# Design review: a nanobody against a CopC family copper resistance protein

One lysine, set in a strand of the target, sits at the centre of this site. The binder's longest loop, CDR3, meets it with packing, backbone hydrogen bonds and an opposite charge. The target is a copper resistance CopC family protein from a candidate division NC10 bacterium, and the binder is a nanobody. The structures are computer models and the binding effects are predictions scored from those modelled interfaces; nothing was measured.

Target: MSPRALRLALAVAAGIIWACETGIPPAQGHAIILESEPRQDATVATPKRLVLRFNSRLEKPLCSVQLVGGPRQRPVALLRPEADAAPDTLAYPLPPLEPGSYKVRWKVMAADGHVTEGAVPFTVTGAAPAQK

Starting nanobody: QVQLQESGGGLVQAGGSLRLSCAASGNLNRSNVMGWYRQAPGKEREFVASITRGGKTFYADSVKGRFTISRDNAKNTVYLQMNSLKPEDTAVYYCAVIDMSPGDRFSDDDYWGQGTQVTVSS

Modelled complex:
Amino acid sequence: MSPRALRLALAVAAGIIWACETGIPPAQGHAIILESEPRQDATVATPKRLVLRFNSRLEKPLCSVQLVGGPRQRPVALLRPEADAAPDTLAYPLPPLEPGSYKVRWKVMAADGHVTEGAVPFTVTGAAPAQK
Amino acid sequence: QVQLQESGGGLVQAGGSLRLSCAASGNLNRSNVMGWYRQAPGKEREFVASITRGGKTFYADSVKGRFTISRDNAKNTVYLQMNSLKPEDTAVYYCAVIDMSPGDRFSDDDYWGQGTQVTVSS
């Protein structure tokens, strides 16, 4: 377990909150997650794609993403990443997901060679949670 | 399990050169990055250089043009050629192997060597 790498990602992420829509990220060289689909802590019914957008161009062949979750908290096999996603974006089609809690774990290399890692939690339900 | 052994540190005059080596034992996955970090007394560990299995290289701005990283995939060994050394390059240099494995082999742990001292005298 590498708590140093996680702490570096968390410290940089704090700076990005102020710049999420319009600004240039304050951290140099470190990839910071800007947006995700599903969004962090979201509850969604039938997510079709996993999308992670970062503040910088990625070395995509060196990036890795793991999805873990469901009622048994197991890894979910991700399909091949979408090759035509933007240079700062990793995108995967999702298989059907069972209802439950999920966590995306990511470890990415920015174009300048820095490696960062983090997680995006979300929840899947069989029906839209707010519509009943 | 991966184990790392650095060698090649030492004392050198400013303007001189050193070559660091780091051999990795054990099985490296296909998606690894080998690199060098350094830590001077009283400072945080900082990135120096890294190299992918395919040979793509990355350098900190402070060492570009002076340091060259290379690797021998058959020996699982990474090298750092350090030229035009400055007193500011004085630090303990650590070899690292960063596991970038996808999917169900995702690992939280990086592998680090024990470090080798580089001292550059003026």

Residues are counted sequentially along each chain, not by an antibody numbering scheme. The lysine is the target's Lys107. Around it lie a greasy patch (Leu62, Val108, Met109, Val115), an acidic loop residue (Glu59) and a basic one (Arg105). In the starting model, the binder's Met100 and Ile98 covered the greasy patch, Phe58 in CDR2 lay over the neighbouring loop, Phe106 packed along the strand, and Lys56, Asp108 and Asp110 formed salt bridges with Glu59, Arg105 and Lys107. This design was the first lead.

1. The first candidate combined Val33→Phe in CDR1 + Asp108→Met in CDR3. It was predicted to bind more weakly, so the starting design remained the current lead. Val33 had packed on the target's Met109, and Asp108 had paired with the target's Arg105. The model gave no reliable placement for either new side chain. Methionine cannot replace a salt bridge, which may have contributed, but the two substitutions were not separated.

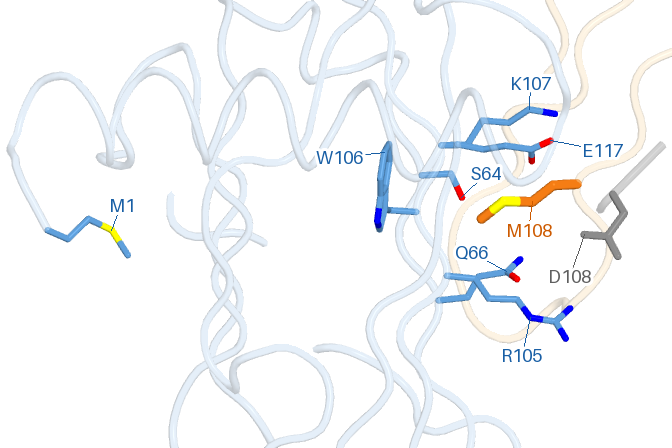
Close-up of Asp108→Met, with the old side chain gray, the new one orange and target residues, including Arg105 and Lys107, blue. The close-ups each come from a single predicted structure, whose polar contacts are dashed; the text goes by what most predictions agree on, which may be fewer bonds.

2. Next came Arg53→Trp in CDR2 + Asp108→Gly in CDR3. The pair was predicted to be harmless, neither gain nor loss, and the lead did not change. Residue 53 had no lasting contact with the target before or after. Glycine gave up the salt bridge to the target's Arg105, and a backbone hydrogen bond from the binder's Ser101 to the target's Ser64 also disappeared. One inference is that the charge pair at 108 added little, perhaps because it was exposed to water.

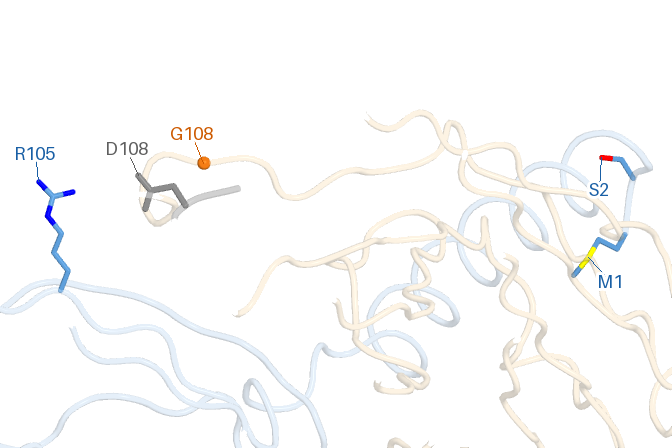
Close-up of Asp108→Gly near the target's Arg105.

3. The third candidate carried a single substitution, Met100→Glu, in the middle of CDR3. Predicted affinity fell, and the current lead stayed in place. Met100 had packed on the target's Leu62, Lys107, Val108 and Val115; the glutamate had no dependable position in the model. Lys107 might have welcomed a negative charge, but the likelier reading is that a charged group fits poorly among so many greasy neighbours.

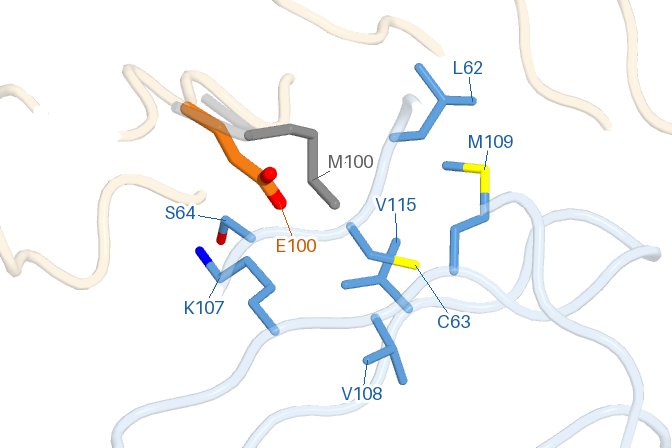
Close-up of Met100→Glu, with the target's Leu62, Lys107, Val108 and Val115.

4. Two CDR3 substitutions followed, Asp104→Asn + Asp108→Ser. Predicted affinity was essentially unchanged, and the lead was kept. Residue 104 made only a glancing contact with the target's Gln66, as aspartate and as asparagine alike. Serine at 108 lost the salt bridge to the target's Arg105 and found no steady replacement. As with glycine at this position, losing that charge pair carried no visible penalty.

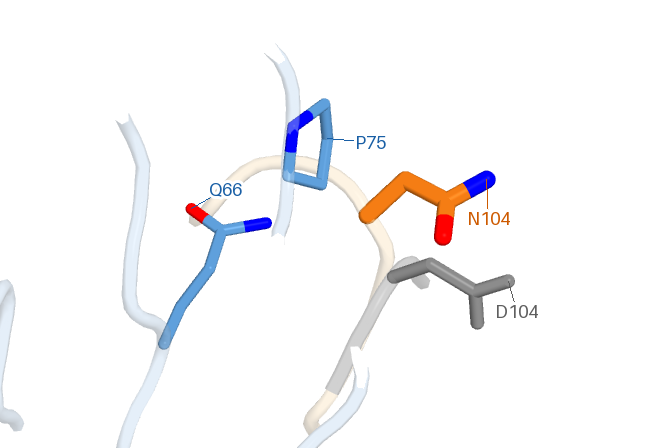
Close-up of Asp104→Asn, with the target's Gln66 and Pro75.

5. The fifth candidate paired Asp99→Arg + Asp109→Thr, both in CDR3. It was predicted to strengthen binding and became the current lead. Residue 99 reached the target's Lys107 through a backbone hydrogen bond, which survived the change of side chain. Residue 109 had no steady target contact in either form. The listed contacts therefore do not explain the gain, and it cannot be assigned to one substitution.

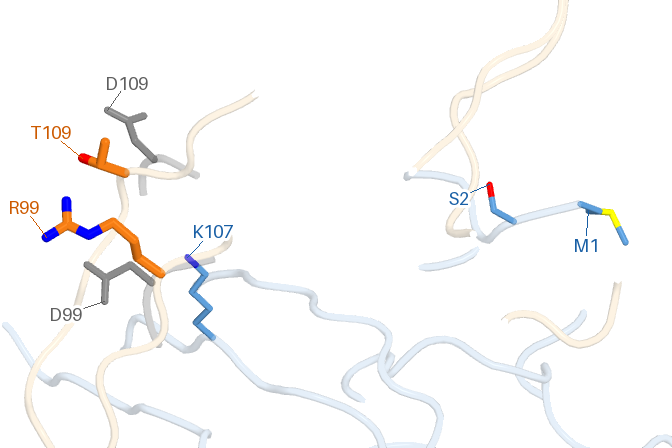
Close-up of Asp99→Arg and Asp109→Thr, with the target's Lys107.

6. Val33→Leu in CDR1 was then tested alone. It was predicted to be neither helpful nor harmful, and the lead stood. Valine and leucine both packed on the target's Met109, although the modelled pose shifted somewhat. The two side chains are similarly greasy, which probably explains why the exchange made so little difference.

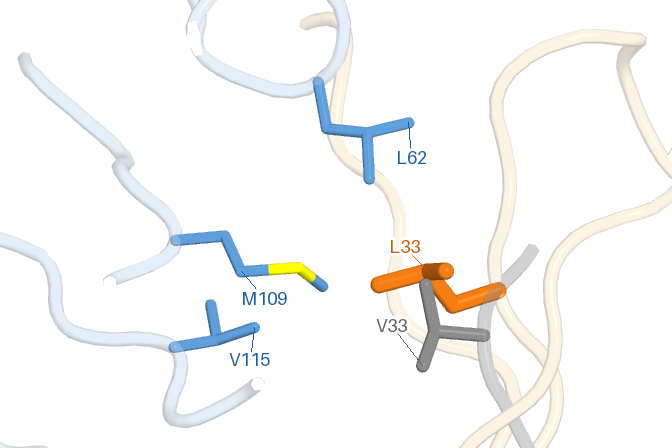
Close-up of Val33→Leu, with the target's Leu62, Met109 and Val115.

7. Another CDR3 pair was Arg105→Tyr + Asp110→Gln. It was predicted to destabilize the complex severely, and the lead was retained. The binder's Arg105 had only brushed the target's Ser64. Asp110 had formed a salt bridge with the target's Lys107, while lying close to the like-charged Glu117. Neither new residue was placed with confidence. Glutamine is neutral and cannot keep the salt bridge, a plausible part of the loss, though the tyrosine may share the blame.

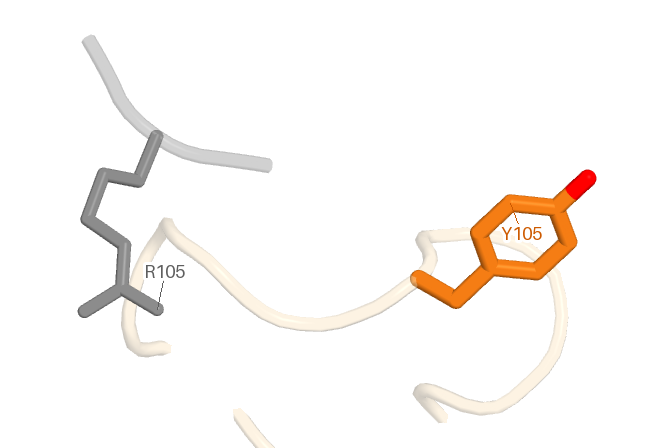
Close-up of Arg105→Tyr, laid onto the earlier design's pose, with no target residue near enough to be drawn.

8. Phe58→Trp, in CDR2, was a lone substitution. It was predicted to bind more tightly and was carried forward as the current lead. Phenylalanine had packed on the target's Glu59, Met109, Ala111, Asp112 and Gly113. Tryptophan kept most of that packing, added Leu62, and made a side-chain hydrogen bond to the backbone of Ala111. Its larger aromatic surface and polar N–H group probably suited this mixed greasy and polar spot.

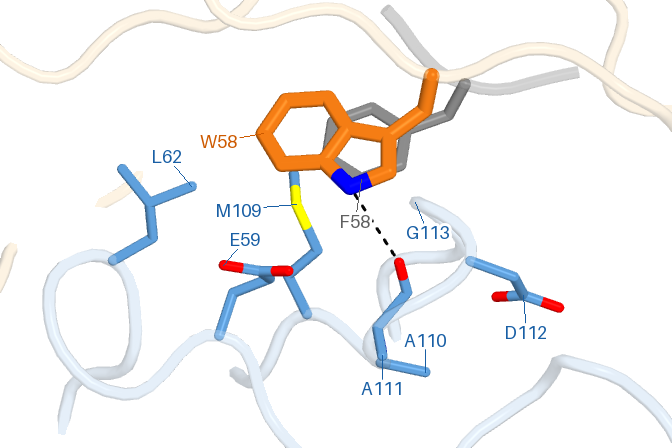
Close-up of Phe58→Trp, with the target's Glu59, Leu62, Met109 and Ala111.

9. With tryptophan now in the lead, the next candidate combined Trp58→Leu + Asp108→Gly. Predicted affinity fell steeply, and the lead was unchanged. Leucine has neither the aromatic ring nor the hydrogen-bonding group that had served residue 58, and the model placed neither new residue reliably. Glycine at 108 had been tolerated in an earlier pair, so suspicion falls on the loss of tryptophan, without proof.

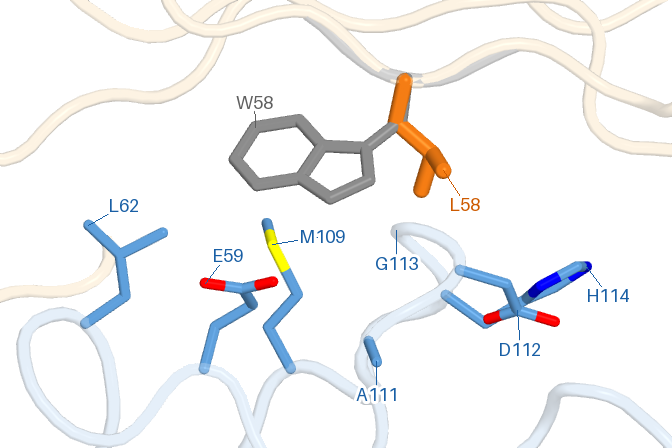
Close-up of Trp58→Leu, laid onto the earlier design's pose, with the target's Glu59, Leu62, Met109 and Ala111.

10. Position 100 was revisited with Met100→Arg alone. This was predicted to weaken binding drastically, and the current lead held. The methionine's packing on the target's Leu62, Lys107, Val108 and Val115 gave way to an arginine with no trustworthy placement. A positive charge beside Lys107 and among greasy side chains is an unfavourable match, the likely reason for the drop. Both charges tried here, negative and positive, lost ground.

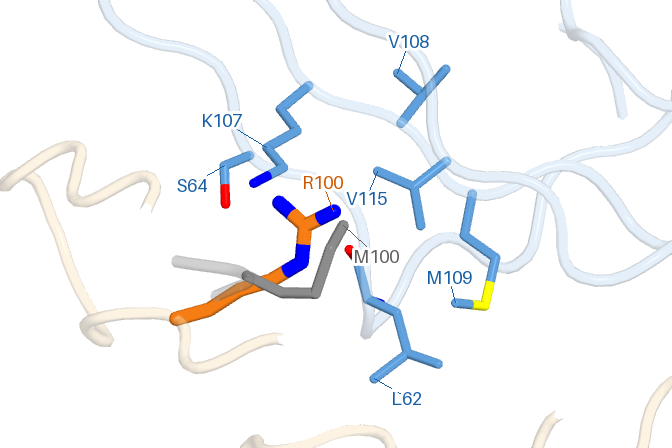
Close-up of Met100→Arg, with the target's Leu62, Lys107, Val108 and Val115.

11. The next candidate joined Ser50→Asn in CDR2 + Arg105→Gly in CDR3. It was predicted to stabilize the complex and took over as the lead. Ser50 had merely grazed the target's Gly113, whereas the asparagine side chain formed a hydrogen bond to that glycine's backbone. Trp58 also gained a hydrogen bond to the target's Glu59. Residue 105 had no steady contact before or after. The new polar contacts may account for the gain, but glycine's share remains unknown.

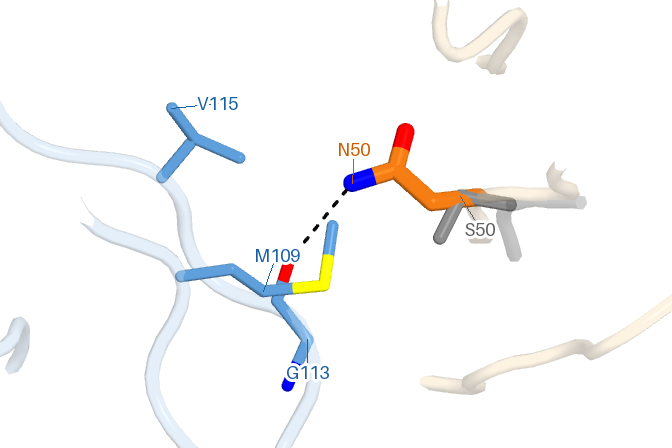
Close-up of Ser50→Asn, with the target's Met109, Gly113 and Val115.

12. Trp58→Phe in CDR2 + Ser101→Leu in CDR3 came next. The pair was predicted to be harmful, and the lead was not replaced. Phenylalanine still packed broadly on the target's loop and on Leu62 and Met109, but the hydrogen bonds to Glu59 and to Ala111's backbone were gone. Phenylalanine has no polar group to make them. Residue 101 kept only a light touch on the target's Ser64, and its part in the loss is unresolved.

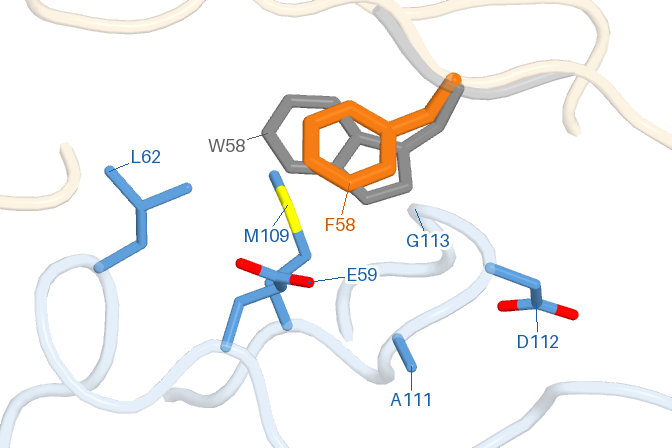
Close-up of Trp58→Phe, with the old binder laid onto the new pose and the target's Glu59, Leu62, Met109 and Ala111.

13. Pro102→Thr + Phe106→Val altered two CDR3 positions together. The result was predicted to bind more weakly, leaving the lead as it was. Phe106 had packed on the target's Val65, Gln66, Arg105, Trp106 and Lys107; the smaller valine only grazed Gln66. Residue 102 touched the target's Ser64 lightly in both versions. The contacts at 106 clearly shrank, but the pair does not show which substitution was costly.

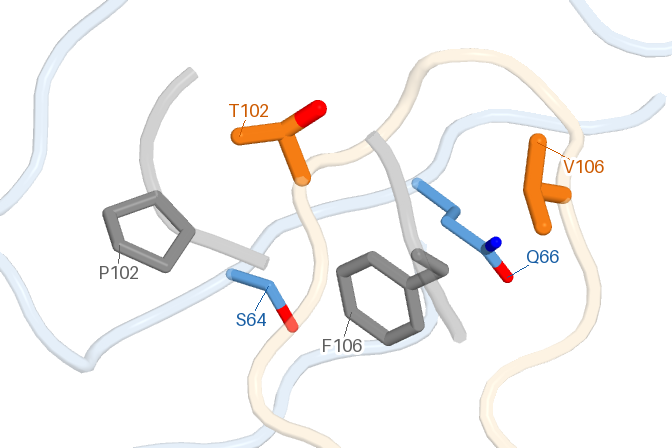
Close-up of Phe106→Val and Pro102→Thr, with the old binder laid onto the new pose and the target's Ser64 and Gln66.

14. The following candidate carried Tyr59→Val in CDR2 + Phe106→Leu in CDR3. Predicted affinity barely moved, and the lead was kept. Tyr59 lost a faint contact with the target's Asp112, and leucine at 106 lost all of phenylalanine's steady packing. The contacts do not explain why so much could vanish without a predicted penalty. The result cautions against treating the packing of Phe106 as indispensable.

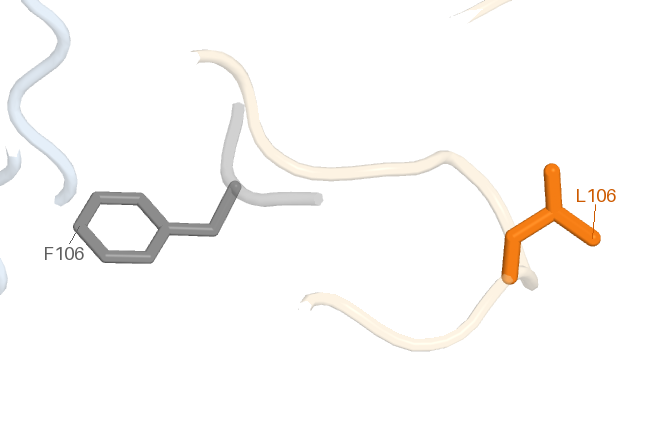
Close-up of Phe106→Leu, with the old binder laid onto the new pose and no target residue near enough to be drawn.

15. Ile98→Ala, in CDR3, was tried by itself. It was predicted to destabilize the complex strongly, and the lead remained. Isoleucine had packed on the target's Val115; alanine made only faint contacts there and with Lys107. The pose shifted, and Thr109 gained backbone and side-chain hydrogen bonds to Lys107, which evidently did not compensate. Alanine's much smaller greasy surface is the probable cause.

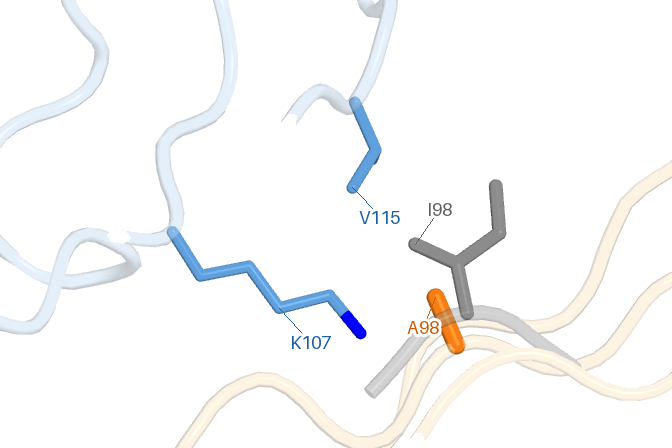
Close-up of Ile98→Ala, with the old binder laid onto the new pose and the target's Lys107 and Val115.

16. The same position then received Ile98→Pro. Predicted affinity fell again, and the lead did not change. Proline still packed on the target's Val115, and the binder's Val33 even picked up packing on Leu62, so the contacts do not account for the loss. Proline's rigid backbone may have disturbed the loop, but that is only an inference.

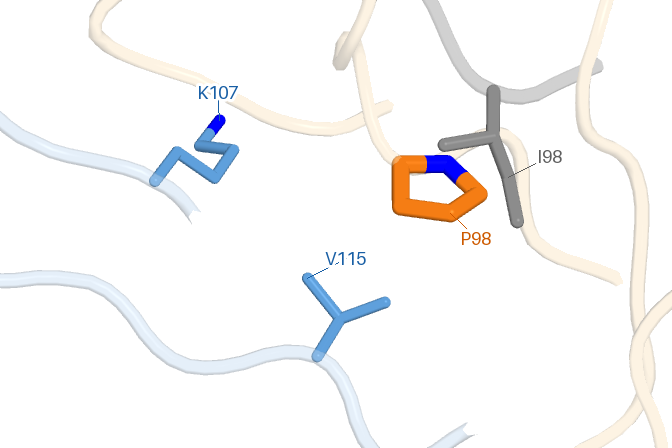
Close-up of Ile98→Pro, with the target's Lys107 and Val115.

17. The last candidate combined Trp58→Lys in CDR2 + Phe106→Asp in CDR3. It was predicted to bind far more weakly, so the lead stood. Lysine formed a salt bridge with the target's Glu59 and kept a hydrogen bond to Ala111's backbone, but lost the packing on Leu62, Met109, Asp112 and Gly113. Aspartate at 106 held no steady contact. The pose shifted, bringing new packing from Phe47 and Pro102. Lysine's lack of an aromatic surface probably hurt, though the aspartate may also have contributed.

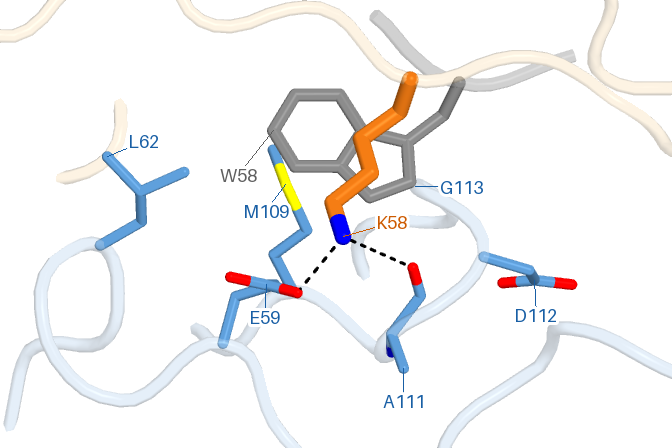
Close-up of Trp58→Lys, with the target's Glu59, Leu62, Met109, Ala111 and Asp112.

The best design was therefore the lead set by candidate 11. It differs from the start by Ser50→Asn, Phe58→Trp, Asp99→Arg, Arg105→Gly and Asp109→Thr, and was predicted to bind far more tightly than the start, with moderate confidence in its modelled interface.

Final design: QVQLQESGGGLVQAGGSLRLSCAASGNLNRSNVMGWYRQAPGKEREFVANITRGGKTWYADSVKGRFTISRDNAKNTVYLQMNSLKPEDTAVYYCAVIRMSPGDGFSDTDYWGQGTQVTVSS

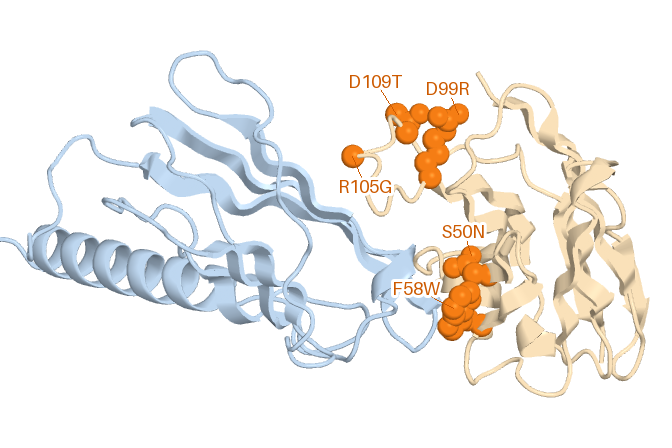
The whole final complex, with the target pale blue, the binder pale orange and the side chains that differ from the start shown as orange spheres.

What this target wants, as far as the predictions go, is a greasy CDR3 centre flanked by an aromatic CDR2 residue that can also form hydrogen bonds. Position 100 favors an uncharged, greasy side chain such as methionine against Leu62, Val108 and Val115; glutamate and arginine each lost on their own. Position 98 favors isoleucine against Val115, since alanine and proline both fell short. Position 33 accepts valine or leucine beside Met109, while phenylalanine remains doubtful because it was tried only in a pair.

Position 58 favors tryptophan. Its gain over phenylalanine was isolated, and the later losses with leucine, phenylalanine and lysine agree with it, although each came with a second substitution. Asparagine at 50 is a promising partner through Gly113's backbone, with its credit shared with glycine at 105. Arginine at 99 and threonine at 109 are worth keeping together, for reasons the contacts do not reveal.

The predictions give less support to guarding every charge pair. Asp108 could lose its salt bridge to the target's Arg105 without penalty in two pairs. Asp110, opposite Lys107, is safer left alone, because its only replacement came in a severely weakened pair. Phe106 is ambiguous: leucine was tolerated in one pair, while valine and aspartate appeared in losing ones. The clearest things to avoid are a charge at 100 and a smaller residue or proline at 98; giving up tryptophan at 58 also looks unwise.